Interviewer: The target is a peptidase A2 domain-containing protein from an Acidobacteriota bacterium, possibly just one domain of it. The site spans several strands, nearby loops and one side of a helix.

The target sequence is: MSESLTFAKTYKYDTTKTGISLPVVLQAGAEAVEVNAKLDTGASYCIFERKYGELLNLVVESGEPTTFRTVTGSFLTYGHEATLTTLGLRWEATVYSIAEDEIKGNVLGRTGWLDRVKLGLIDYEGKLLLSSYTE

The starting 63-residue minibinder is: MKKKEKYYFIDEKGVKMYIVKVNYDGEEILVIKADPDKIDSKEFVKYYFEFKSGKIKNYEKLN

The two are predicted to dock like this:
Amino acid sequence: MSESLTFAKTYKYDTTKTGISLPVVLQAGAEAVEVNAKLDTGASYCIFERKYGELLNLVVESGEPTTFRTVTGSFLTYGHEATLTTLGLRWEATVYSIAEDEIKGNVLGRTGWLDRVKLGLIDYEGKLLLSSYTE
Amino acid sequence: MKKKEKYYFIDEKGVKMYIVKVNYDGEEILVIKADPDKIDSKEFVKYYFEFKSGKIKNYEKLN
């Protein structure tokens, strides 16, 4: 038995770059900013550099403190509600702002991004296919 | 974060949209700001890309 999926959105990414990145717009309150973020199916949450929280006029430390571990160490974040828009698909989720300004990386993980979509990857073509999880 | 350039434009519904270009450690980042009671997140995203692509030409510099 074969299965098939139908996707509403297509995005071409640069296959010469490390990782698969795509633009996401974050909105909180009266501010919105676009972030180029890496798709990471191994990450549990969506994590963004501190500067984006500041640009959204968030009091970063007012969020829920959460420490994330990586293969190279750990780092503190703070959770904040935001609206995420990816290729025209929009939803609200908690995102995590990195506490330390020197720690870089913007990640789209399972909770708040992957769990909201159907995702297809044709990596040798640099093609990402996307639909809302209800489509 | 050392230098900001601020602009605005008024959309077709009369809603004032602020645009802030921020130089953050050598990276120029565009921030869009508007009253969330008058404009939703889809409209934010539309205006972001319209400004970035140069479709919005009637904006004015603040300060």

How do they meet?

Designer: All structures and outcomes here are computed, with effects on binding inferred from models of the complex rather than measured. The binder's third strand pairs with the target through backbone hydrogen bonds, from I32 to target A32 and from A34 to target A30. Side chains from its second and third strands cover target K51 and L55, while its helix lies across target V25, Q27, E34, T85 and R90. Residues are the binder's unless I call them the target's.

Interviewer: We compare each variant with the best design so far, the reference. What does the mutation K55L do?

Designer: Predicted binding is unchanged, so the starting design remains the reference. Neither lysine nor leucine at this loop position keeps contact with the target, although Y24 gains a contact with target L55.

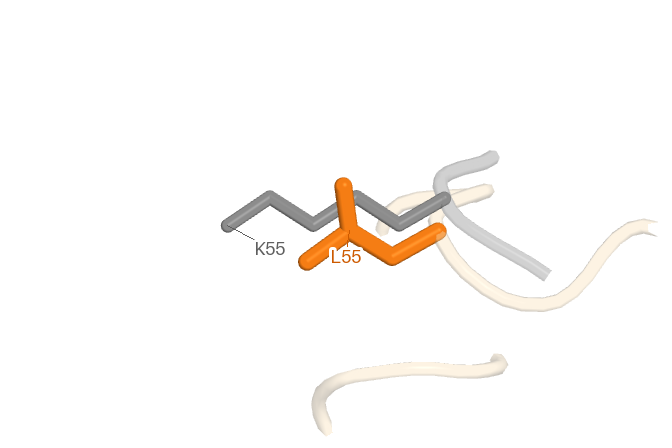
K55L in close-up, with the old side chain gray, the new one orange and target residues, wherever they appear, blue. Dashes in these pictures mark polar contacts in a single prediction; some don't hold up in repeat predictions, and the text doesn't count them.

Interviewer: What about E27T?

Designer: It is predicted to be harmful, so E27 stays. This third-strand glutamate forms a salt bridge with target K51, and with threonine the binder cannot be placed reliably. A short, neutral side chain probably cannot replace that pairing.

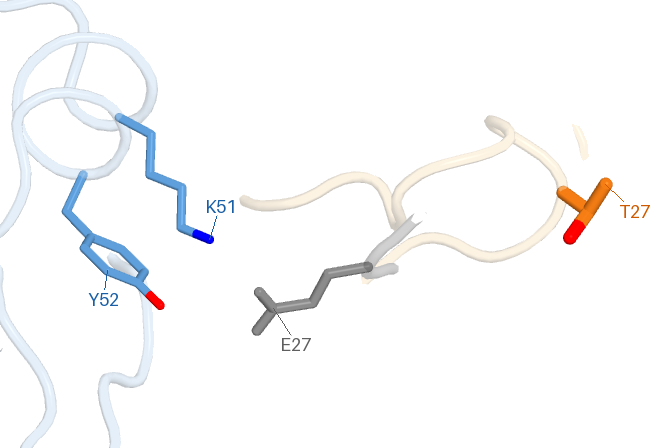
E27T, overlaid on the reference pose, with target K51 and Y52.

Interviewer: And L30A, on the same strand?

Designer: The predicted effect is negative, and leucine is retained. L30 only grazes target A32, V33 and E34, yet alanine leaves the binding pose uncertain. Leucine may support the binder's own fold.

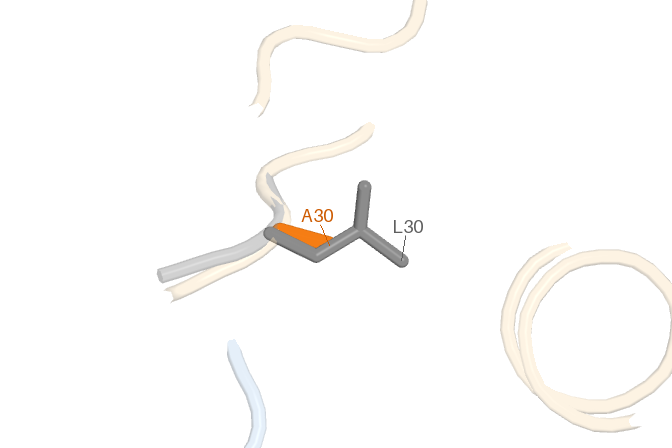
L30A in the binder, with no target residue near enough to draw.

Interviewer: How does P36K+S41P fare?

Designer: The pair is predicted to be harmless, but is not adopted. In the loop, P36 brushes target G29 and A30, while lysine brushes only the latter. In the helix, proline trades serine's hydrogen bond to target R90 for packing against target Q27 and R90.

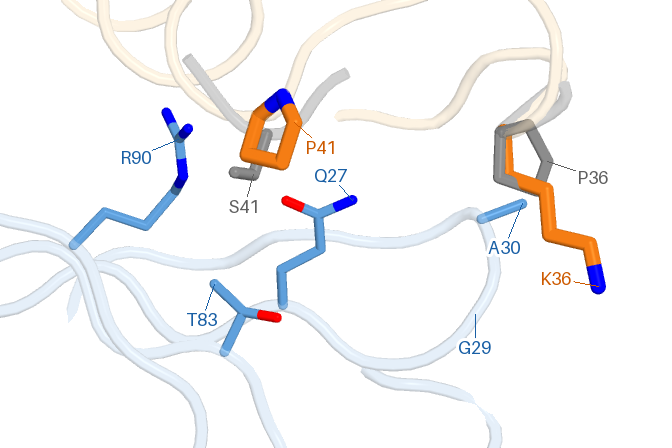
P36K+S41P with target Q27, G29, A30, T83 and R90.

Interviewer: What happens with A34K?

Designer: Predicted binding is reduced, so alanine stays. A34 makes a backbone hydrogen bond to target A30, and the variant has no dependable pose. Lysine has the same backbone groups, so its long side chain may be hard to fit where the chains approach so closely.

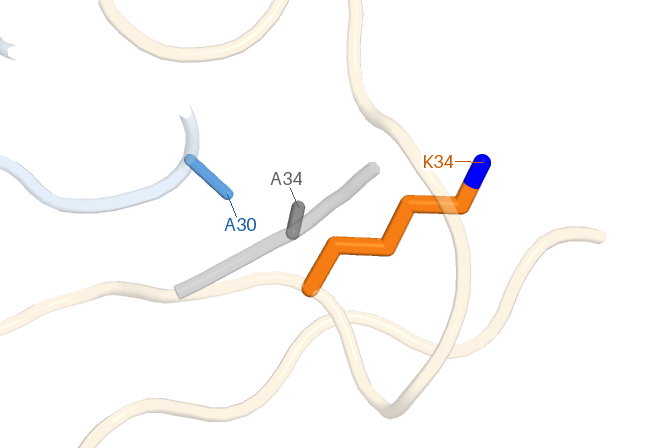
A34K beside target A30.

Interviewer: And N23D+F44L?

Designer: The predicted effect is positive, and this variant becomes the reference. In the helix, F44 rests against target Q27 and A30; leucine keeps both and adds target E31 and A32. S41 also gains a hydrogen bond to target Q27 involving the backbone. Position 23, on the second strand, has no lasting target contact either way. A closer fit by leucine is plausible, but neither mutation is tested alone.

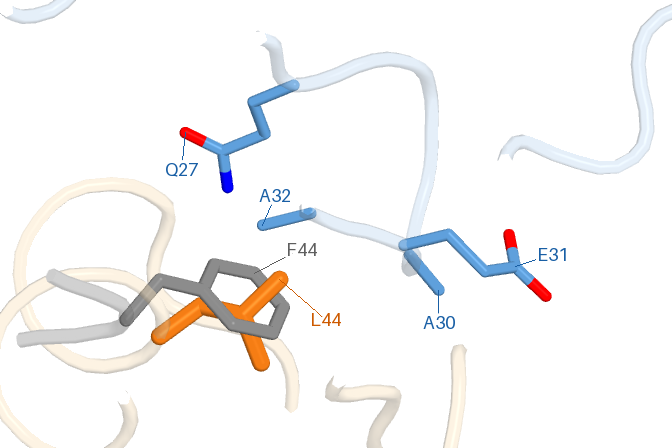
F44L with target Q27, A30, E31 and A32.

Interviewer: What does V45P do?

Designer: It is predicted to be very harmful and is dropped. V45 sits against target T85, while the variant has no reliable placement. Proline lacks the backbone hydrogen that a helix uses for bonding, so it probably distorts this one.

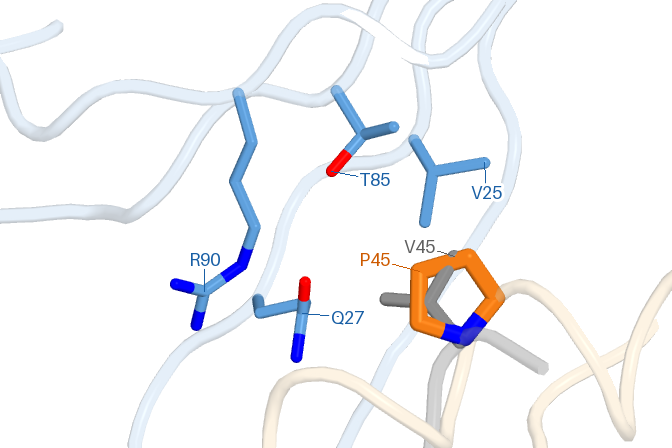
V45P with target V25, Q27, T85 and R90.

Interviewer: How about V31W?

Designer: Predicted binding is sharply reduced, so valine remains. From the third strand, V31 nestles against target E31, V33 and L55. With tryptophan the pose becomes uncertain, suggesting too little room for its large rings.

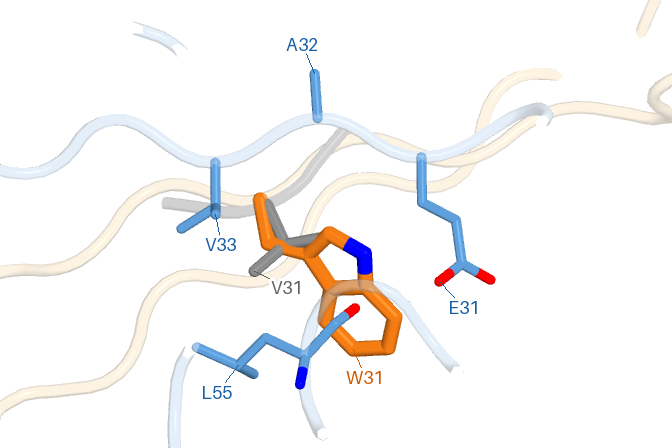
V31W with target E31, A32, V33 and L55.

Interviewer: What about P36K by itself?

Designer: It is predicted to be helpful and joins the reference. The contacts do not explain why: both residues only skim target A30, and the hydrogen bond between S41 and target Q27 disappears. The earlier neutral pair had a different background, so it does not prove that S41P cancels the benefit.

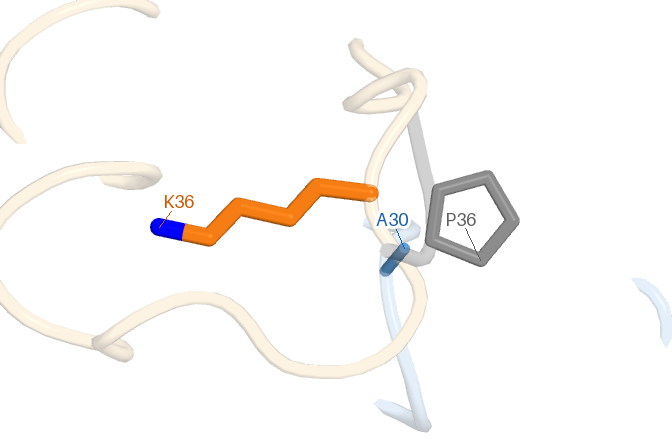
P36K beside target A30.

Interviewer: Then what does S41P do on this reference?

Designer: Predicted binding is essentially unchanged, and serine stays. Its hydrogen bond to target R90 gives way to proline packing against target Q27, perhaps an even exchange. Position 41 lies at the start of the helix, where proline is generally easier to accommodate.

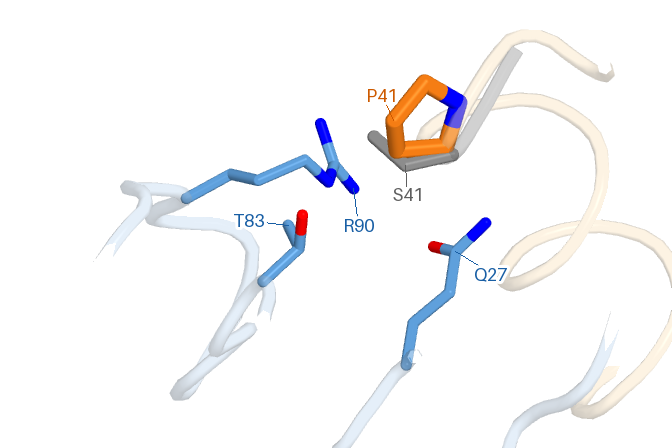
S41P with target Q27, T83 and R90.

Interviewer: And V20L?

Designer: Predicted binding is improved, making this the reference. On the second strand, valine has no consistent target contact, whereas leucine just reaches target L55. Extra hydrophobic reach may help, but the explanation is incomplete, because V22 loses its contact with target L55, V45 its contact with target V25, and S41 its hydrogen bond to target R90.

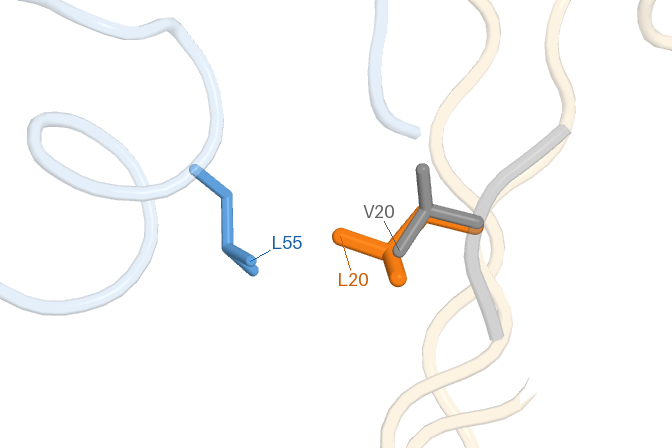
V20L beside target L55.

Interviewer: What follows from I29P?

Designer: The predicted effect is strongly negative, so isoleucine is kept. I29 lies against target K51, Y52 and L55, and proline retains only the last. I39 also loses target A30. New contacts from V22 to target L55, Y24 to target E54 and D25 to target K104 evidently do not compensate. Proline probably disturbs the third strand as well as removing packing.

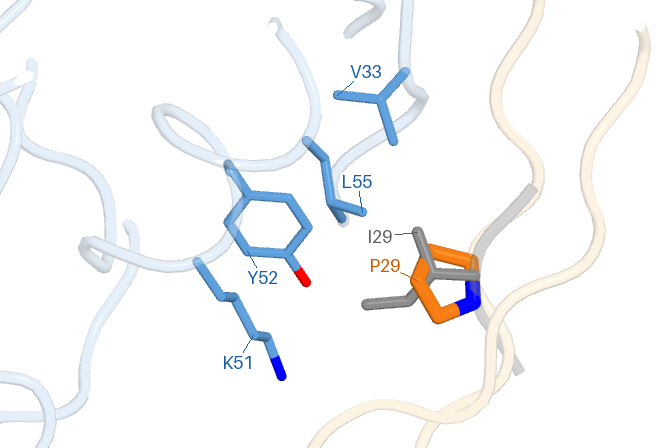
I29P with target V33, K51, Y52 and L55.

Interviewer: How does Y24E+S41P compare?

Designer: Together they are predicted to be harmless, and the reference stands. On the second strand, tyrosine's packing against target K51 and L55 is replaced by glutamate's salt bridge to that lysine. Serine's faint contacts with target Q27, T83 and R90 become proline packing on the glutamine. Charge pairing may substitute for aromatic packing, though Y24E is not isolated.

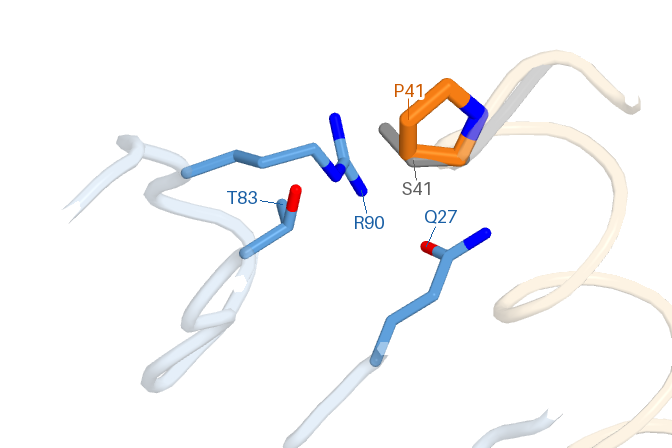
S41P from this pair, with target Q27, T83 and R90.

Interviewer: What about L20K?

Designer: It is predicted to be harmful, so leucine stays. Lysine still grazes target L55, but E27 loses its salt bridge to target K51, I29 loses target Y52 and I39 loses target A30, which K33 now touches. Since leucine also outperforms valine, the position seems to favor length combined with nonpolar character.

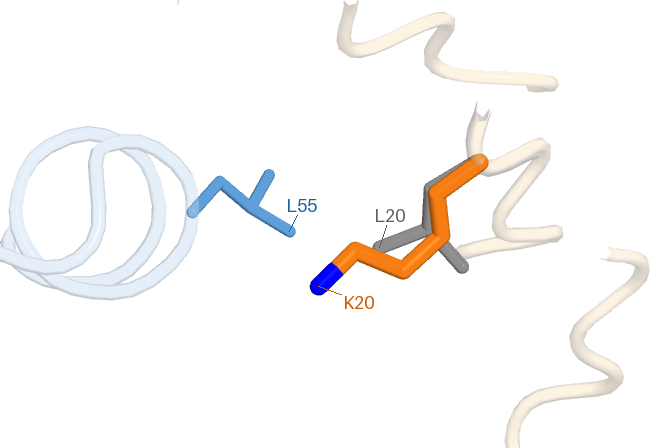
L20K beside target L55.

Interviewer: And S53K?

Designer: Predicted binding is reduced, and the mutation is set aside. Neither residue at this helix position holds a target contact. S41 gains packing against target T83 and I39 loses target A30, but these indirect shifts give no clear cause.

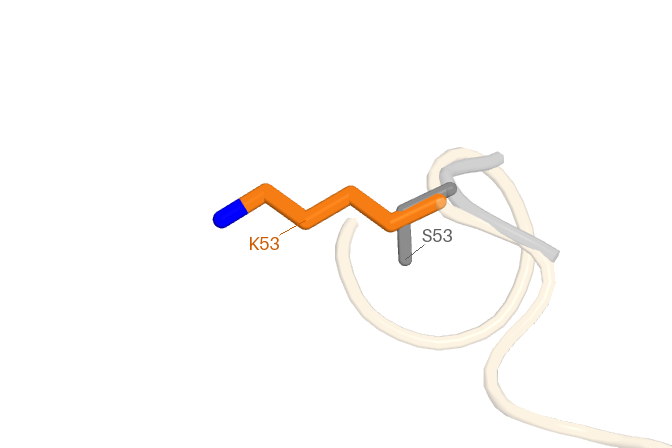
S53K in the binder, with no target residue near enough to draw.

Interviewer: What does E27W do?

Designer: It is predicted to be very harmful, so glutamate remains. The salt bridge to target K51 vanishes, and tryptophan finds no stable contact in its place. With both a small and a large neutral replacement faring worse, the negative charge probably matters.

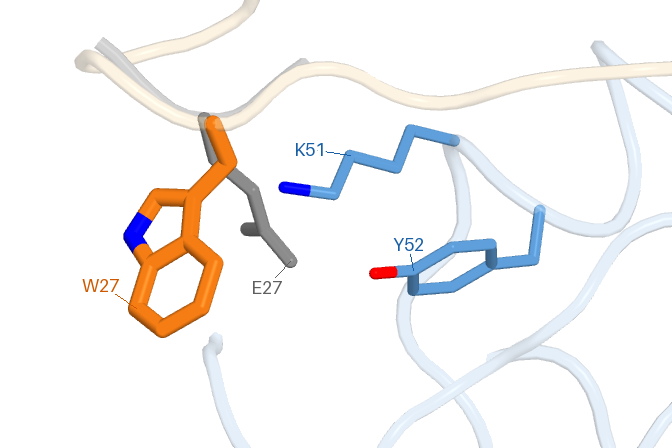
E27W with target K51 and Y52.

Interviewer: And M17L?

Designer: The predicted effect is negative, and methionine is retained. Neither side chain engages the target steadily from this second-strand position. S41 gains hydrogen bonds to target Q27 and R90, while I39 loses target A30. That loss recurs in several poorer variants, but may be a symptom rather than the cause.

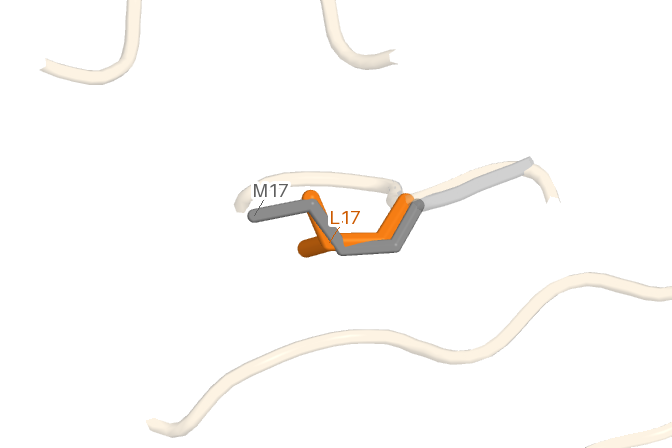
M17L in the binder, with no target residue near enough to draw.

Interviewer: Which design is best overall?

Designer: The one carrying V20L+N23D+P36K+F44L. Its predicted binding is greatly improved over the start, and its interface is modelled with confidence.

Its sequence is: MKKKEKYYFIDEKGVKMYILKVDYDGEEILVIKADKDKIDSKELVKYYFEFKSGKIKNYEKLN

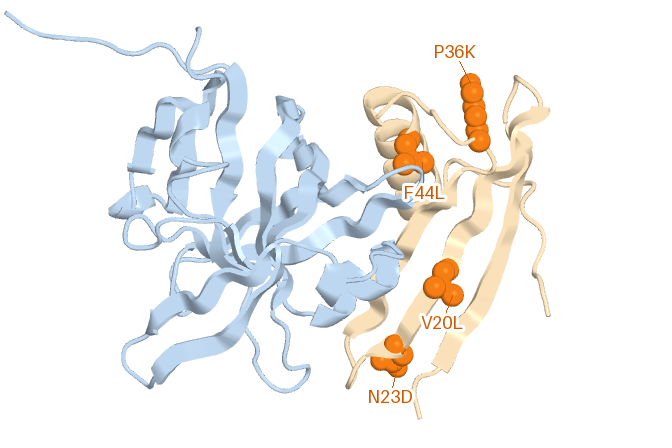
The whole final complex, with the target pale blue, the binder pale orange and side chains that differ from the start as orange spheres.

Interviewer: So what does this target want from a binder?

Designer: The predictions favor a strand that pairs its backbone with target A30 and A32, through a small A34 and through I32, with K33 against target E31. Around target K51, Y52 and L55, they favor hydrophobic cover from I29, a compact V31 and, at the margin, L20, plus an acidic residue at 27 to meet the lysine. Y24 packs there too, though glutamate appears tolerated alongside S41P.

On the helix, they favor L44 against target Q27 and A30 to A32, as introduced with N23D. V45 covers target T85, K42 lies against target R90, and aromatic Y48 and F49 cover the patch formed by target V25 and E34, where K52 adds a salt bridge. In the preceding loop, I39 meets target A30, and lysine is preferred at 36 for unclear reasons.

The predictions argue against proline at 29 or 45, large residues at 31 or 34, lysine at 20 and loss of the charge at 27. They also favor keeping M17, L30 and S53, so a position with little target contact is not necessarily free to change.